A minibinder against a Burkholderiales JAB domain-containing protein

The starting design is an 85-residue helical minibinder that lays its first and third helices against a JAB domain-containing protein from Burkholderiales. All structures and effects described here come from a prediction model rather than from measurement, and real binding may differ.

Target sequence: MKSLEFGVGLWSALMGDLHHRGQGRRESGAFLLGRVTDTAKVVYDWLTYDELDPQSLKYPIVRLDSSAFAHLWEGCATRQLEVVADIHTHPHGPAQSRSDRAYPMIALTGHIALIAPNFARGPVMPKDISFNVYQGEGRWHSYYRSDAAALIKIL

Starting design: MSDLERLKKESENILKEIKKFLKKAESDSEELEKLKKDYKELKKKFKESLGDPKSLRKVKNKLLELYFRKIQYKLEEEEKEEEER

A model of the two together, with the target as the first chain:
Amino acid sequence: MKSLEFGVGLWSALMGDLHHRGQGRRESGAFLLGRVTDTAKVVYDWLTYDELDPQSLKYPIVRLDSSAFAHLWEGCATRQLEVVADIHTHPHGPAQSRSDRAYPMIALTGHIALIAPNFARGPVMPKDISFNVYQGEGRWHSYYRSDAAALIKIL
Amino acid sequence: MSDLERLKKESENILKEIKKFLKKAESDSEELEKLKKDYKELKKKFKESLGDPKSLRKVKNKLLELYFRKIQYKLEEEEKEEEER
């Protein structure tokens, strides 16, 4: 299982961006873009769901069409990065809902889905996040508190 | 694990999950038939791309997109059922 790594300042910038886009009253989210090494997924950038599709945050569940995916893949190609994780916010606690578990944004075994509590209202620390690793077929391994913090490295 | 090996394994896993969905699907809707056709085409492209990481990455990305279309198909079916009530 690979840790998720953020360079200096990127974690705070991500949380701030997610909170700003949610306006403190709605869920927001992003694909995290990076590179995969033998031991880690290293995040270098992100593309928010509302950047990919301005209408994506109008629904209880994120909706993206083929145009939005085309923008995502173009964004990856231009940056020479790939999707290494996703993140979204919840109004309160960081646990996956039934819908989150049933409908992964990226259906790859080993894919990391993070959930930030409190609409990402700062400060949000790695121990506050749920770290969810997809196992296929709707199954997940979920990590919280100190276990989640051990899997998120801020350099 | 090499980038090529990782991409192969990832693509195979997505193909398995889409196949399982399509085997269980009982509807004869045009959307489901399009999903089936796209699955078959991507499976063929996957086999053709096994030696080239750039091609295989493109196939993996399309498989991820196809998986998401499967989710949207299910969500749209749920919305139609709610409206009919």

On helix 3, the binder's Leu64 and Phe68 sit in a hydrophobic patch that includes the target's Phe69, Trp73, Met105 and Ile106, while Glu78 hydrogen-bonds to the target's Tyr103. On helix 1, Glu10 and Ile14 rest against the target's Leu108, and Glu17 and Lys20 reach the stretch from target Tyr134 to Glu137. The binder's Arg6, Arg57 and Lys60 all form salt bridges with the target's Glu82. Each round mutates the template, the best design so far.

In the first round, the predicted outcome of N13S/L32V is a gain in binding. The binder's Asn13 only grazes the target's Thr109, and the shorter serine has no consistent partner in this model. Position 32, on helix 2, is away from the target either way. The contacts do not explain the gain, but both mutations enter the template.

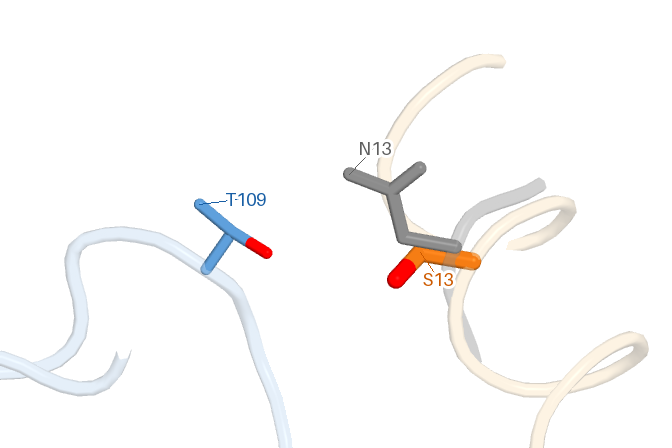
N13S beside the target's Thr109, with the old side chain gray, the new one orange and target residues blue. These views use one predicted model apiece and draw its polar contacts as dashes; the discussion ignores those that don't recur across predictions.

If E10K/N61D is made, the binder is expected to bind far worse. In the template, Glu10 lies against the target's Leu108 and Asn61 against its Trp73. The variant cannot be placed reliably, so there are no new contacts to read. An aspartate might be costly to desolvate beside an indole ring, but neither mutation can be blamed alone. The template stays.

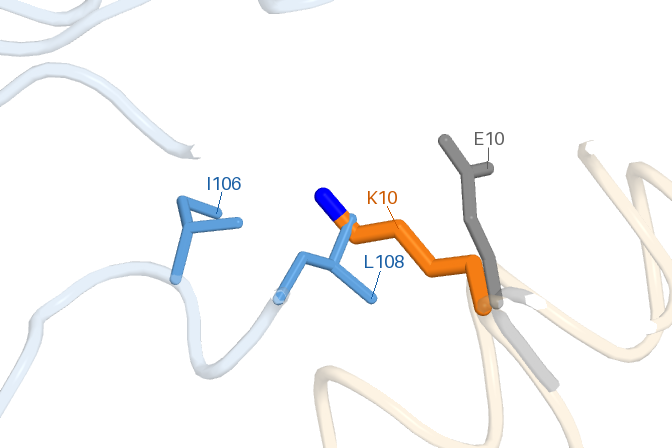
E10K near the target's Ile106 and Leu108, with the variant laid onto the earlier design's pose.

Built from the same template, I14M/F68I is predicted to be neither stronger nor weaker. Methionine takes over Ile14's contact with the target's Leu108. Ile68 keeps the target's Phe69 and Met105 but, being smaller than phenylalanine, no longer reaches target Arg63 and Leu64. Hydrophobic replacements seem tolerable at both sites, though neither is kept.

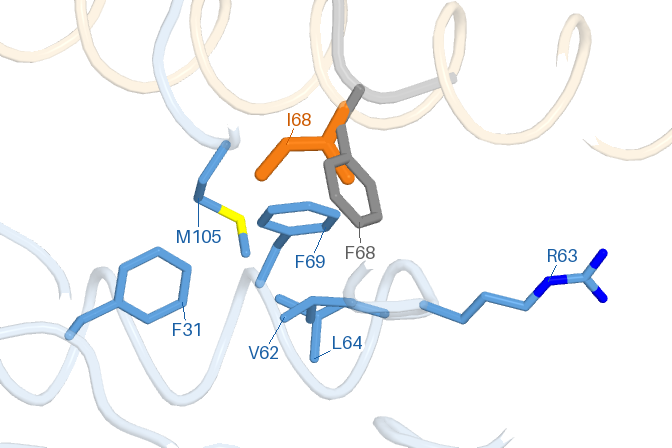
F68I among the target's Arg63, Leu64, Phe69 and Met105.

With E65L/Q72L, the modelled interaction suffers. Leu65 keeps the glutamate's contact with the target's Phe69 and also meets its Ser66, while position 72 only brushes the target's Leu64 before and after. No substantial contact disappears, so the cause is unclear, although two partly exposed sites may prefer polar side chains. Both mutations are dropped.

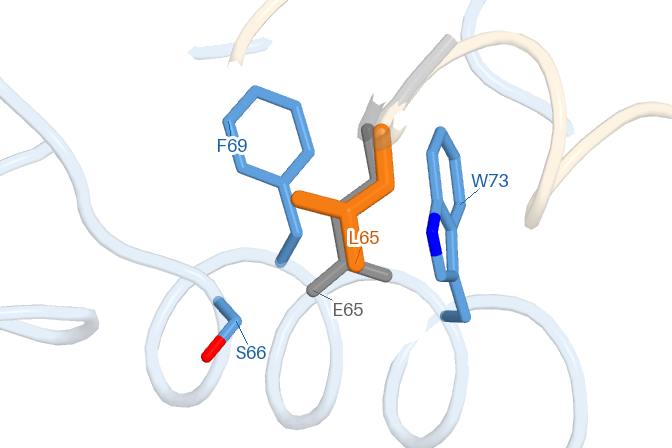
E65L with the target's Ser66, Phe69 and Trp73.

The model says R6M/E78D weakens the interface, and it is set aside. Asp78 preserves the hydrogen bond to the target's Tyr103, but neutral Met6 cannot replace the arginine's salt bridge to target Glu82. The binder's Lys60 loses its bridge to that glutamate too, and Phe68 slips off target Arg63. Disruption around the glutamate is the likelier explanation.

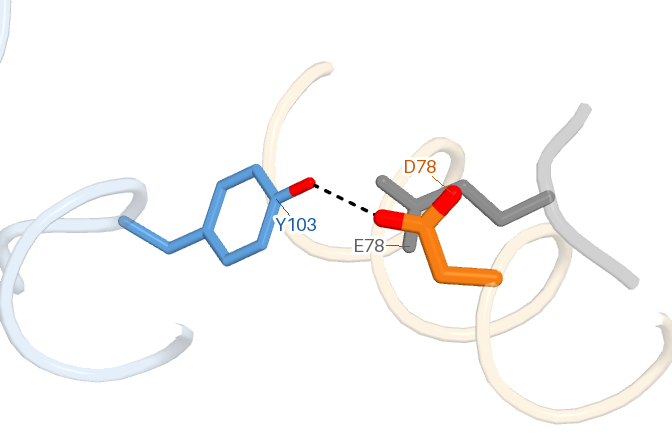
E78D beside the target's Tyr103.

For E65T/E78D, the computed outcome is improved binding, and this becomes the template. Thr65 touches the target's Ser66 and Phe69 and adds a hydrogen bond to its Trp73, which also gains a backbone hydrogen bond with the binder's residue 61. Asp78 again holds target Tyr103. Threonine offers a methyl and a hydroxyl, plausibly a good match for this aromatic edge, though its share of the gain is not isolated.

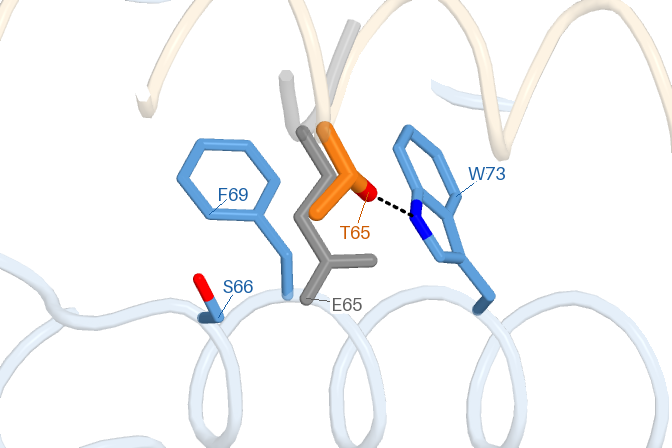
E65T with the target's Ser66, Phe69 and Trp73.

Making Y67S/E76R is expected to give much tighter binding. The binder's Tyr67 leans on the target's Ala107, which the serine hardly reaches, and position 76 has no lasting partner as either residue. The binder's Phe68 picks up target Ser66, while its Leu64 lets go of target Leu108. These shifts do not account for so large a gain; removing a bulky ring may let the helix settle, or the charge reversal may help. Both mutations are carried forward.

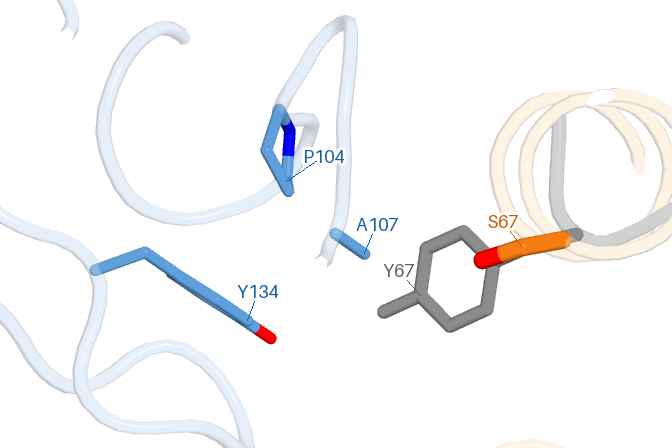
Y67S near the target's Pro104, Ala107 and Tyr134.

Against this new template, E10G/T65S is predicted to be about equal and is not adopted. Gly10 gives up most of the contact with the target's Leu108. Ser65 keeps the hydrogen bond to target Trp73 but, lacking the methyl, loses target Phe69. The binder's Lys60 and Glu79 also lose their salt bridges, so these contacts appear to have some slack.

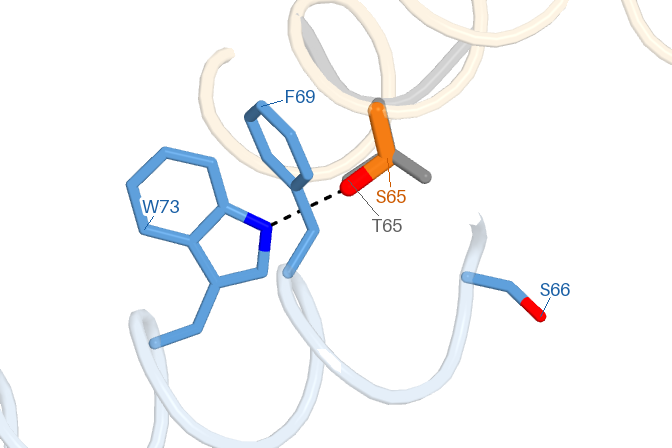
T65S with the target's Ser66, Phe69 and Trp73.

The modelled interaction is essentially unaffected by K34Q/I71T, and the template stands. Position 34, on helix 2, does not engage the target. The binder's Ile71 covers the target's Tyr103 and Pro104, and the smaller threonine keeps only the tyrosine, which seems to suffice.

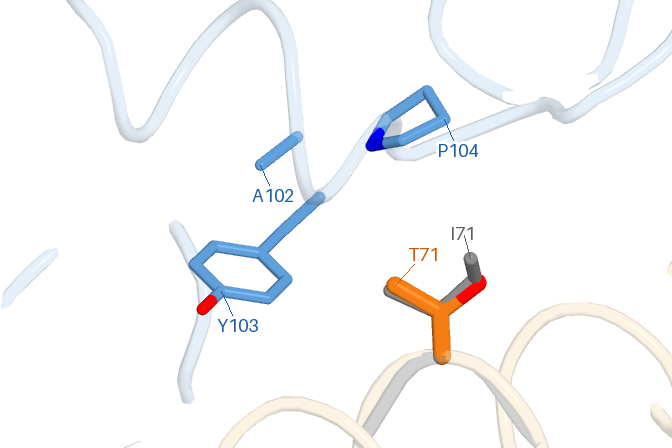
I71T against the target's Ala102, Tyr103 and Pro104.

According to the model, T65R/L75F leaves the interface about as strong. Arg65 trades the hydrogen bond to the target's Trp73 for one to the backbone of its Ser66, while staying against its Phe69. Phe75 keeps the leucine's contacts with target Arg63 and Tyr103 and adds Val62. The extra contact brings no evident benefit, and neither mutation is retained.

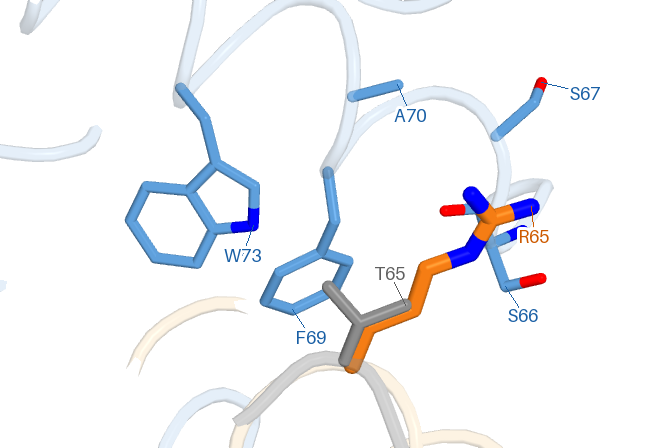
T65R with the target's Ser66, Phe69 and Trp73.

The predicted outcome of E10K/I14P is a loss of binding, so it is discarded. Lys10 stays on the target's Leu108 and bridges to its Glu82, but the binder's Arg57 and Lys60 lose their bridges there. Pro14 only skims the leucine that Ile14 covered. Proline lacks a backbone NH and may distort helix 1, although Lys10 has now appeared in two weaker variants and cannot be cleared.

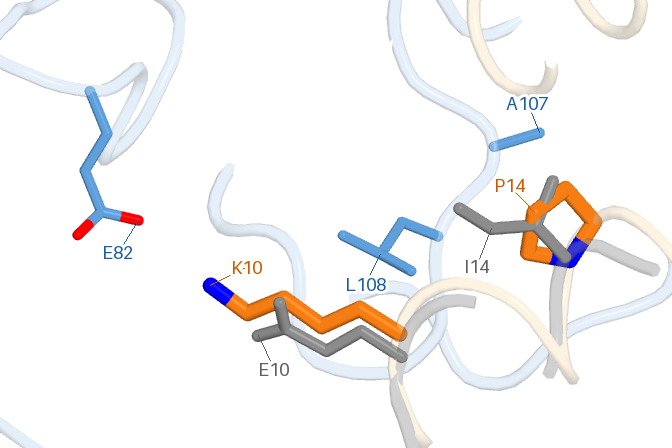
E10K and I14P near the target's Glu82, Ala107 and Leu108.

With N61R/L75E, the binder should bind equally well in the model. Arg61 keeps both the backbone hydrogen bond and the close contact that asparagine has with the target's Trp73. Glu75 stays against target Tyr103 and turns a nonpolar contact with target Arg63 into a salt bridge, apparently an even trade. The template is unchanged.

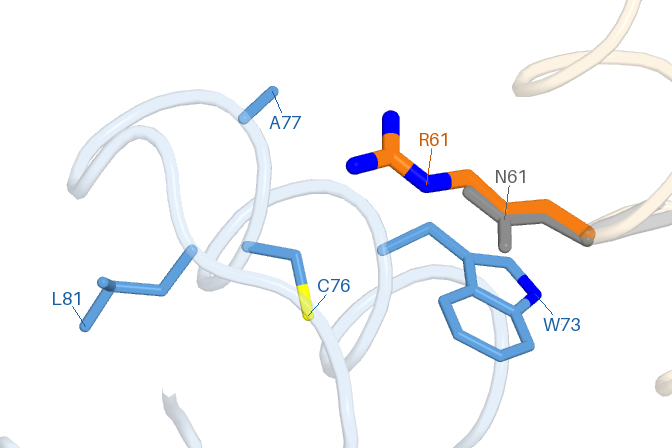
N61R beside the target's Trp73, Cys76, Ala77 and Leu81.

The N61A/I71T variant is likewise computed to be no stronger or weaker, and is not kept. Even Ala61 maintains both interactions with the target's Trp73, suggesting that they need little side chain. Thr71 once more retains target Tyr103 and releases Pro104.

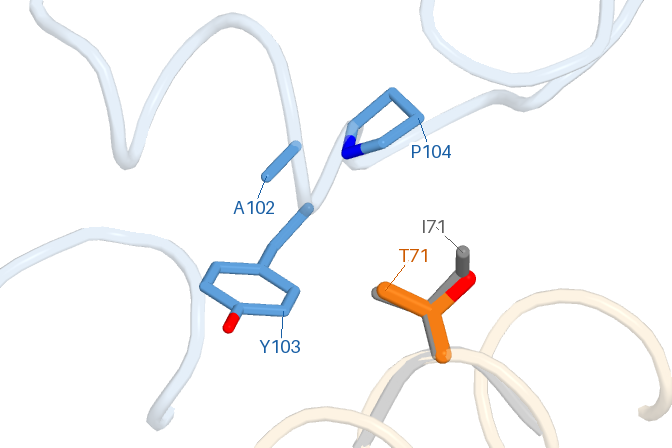
I71T with the target's Ala102, Tyr103 and Pro104.

Under L75A/E79N, the predicted interaction is about the same. Ala75 still touches the target's Tyr103 but falls short of its Arg63, and neutral Asn79 gives up the salt bridge to that arginine. An exposed ion pair competes with water, which may be why it is not missed. The template carries on.

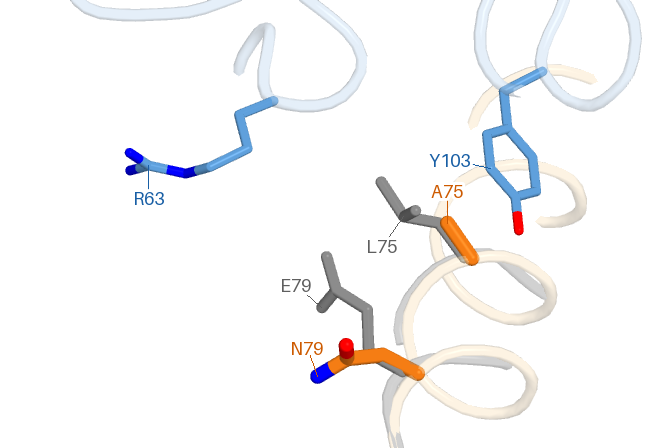
L75A and E79N near the target's Arg63 and Tyr103.

The model finds that K60E/K74Q leaves binding much as it was. Reversing the charge at 60 removes a salt bridge to the target's Glu82, for which the binder's Arg6 and Arg57 may compensate. Position 74 only glances off target Tyr103 as either residue. Neither mutation is taken up.

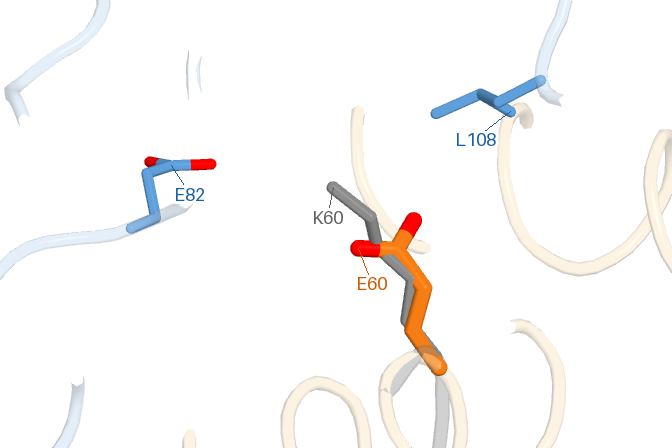
K60E near the target's Glu82 and Leu108.

R57H/L64H gives no real change in predicted binding and does not replace the template. His57 lies against the target's Glu82 without the arginine's salt bridge. His64 keeps the leucine's contacts with target Trp73 and Ile106 and also reaches Leu108, so a flat ring seems able to fill this spot.

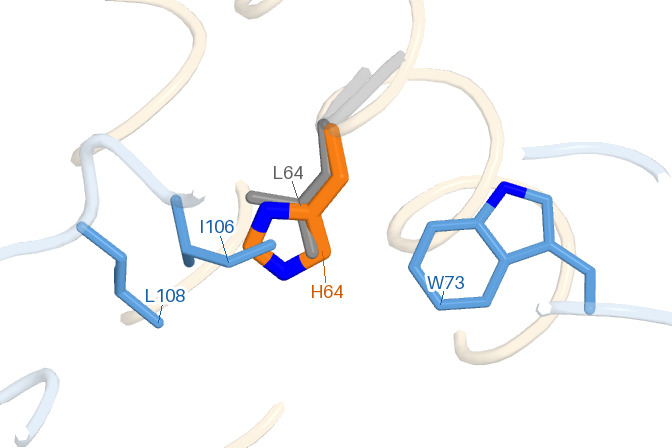
L64H among the target's Trp73, Ile106 and Leu108.

If R6W/D78I is made, binding is expected to be far worse. Trp6 loses the arginine's contact with the target's Val36 and its bridge to Glu82, and the binder's Lys60 again loses its bridge too. Ile78 cannot hydrogen-bond to target Tyr103 and scarcely meets it. Polar anchors go at both ends of the interface, which probably explains the size of the loss. The variant is dropped.

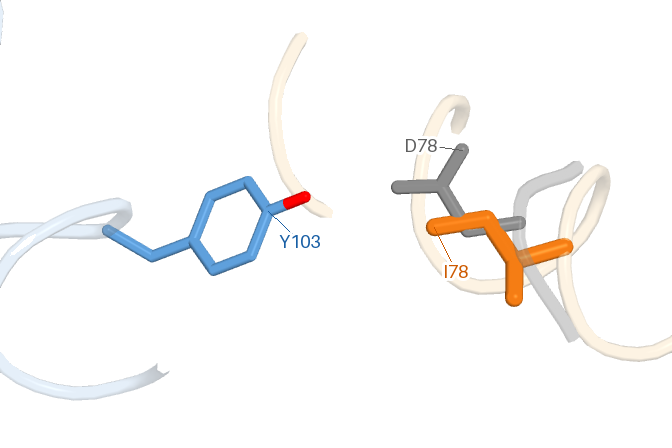
D78I beside the target's Tyr103, with the old binder laid onto the new pose.

The best design overall is therefore the template from round seven, carrying N13S/L32V/E65T/Y67S/E76R/E78D. It is predicted to bind far better than the start, with a confidently modelled interface in which Ser13 hydrogen-bonds to the target's Thr109.

Final design: MSDLERLKKESESILKEIKKFLKKAESDSEEVEKLKKDYKELKKKFKESLGDPKSLRKVKNKLLTLSFRKIQYKLREDEKEEEER

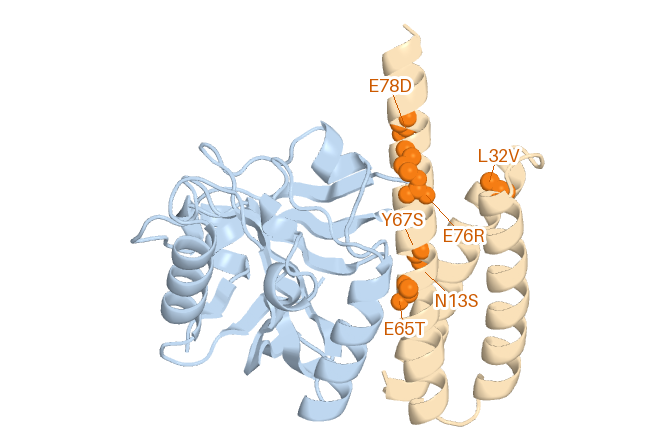
The final complex, with the target pale blue, the binder pale orange and side chains that differ from the start as orange spheres.

The predictions favor a binder that covers the target's Phe69, Trp73, Met105 and Ile106 with sizeable, mostly nonpolar side chains at 64 and 68, and its Leu108 with a hydrophobic residue at 14. Around that core, they favor Arg6 facing target Glu82, an acid at 78 for target Tyr103, and a side chain able to donate a hydrogen bond at 65. Ser67 and Arg76 are best kept together, as the large gain belongs to the pair. Glu17 and Lys20 hold their contacts from start to finish but are never varied, while binder positions 57, 60, 71, 74, 75 and 79 look forgiving. Since mutations always come in pairs, the cautions are inferences: avoid hydrophobic replacements at 6 and 78, leucines at both 65 and 72, proline within helix 1, and Lys10, especially with Asp61.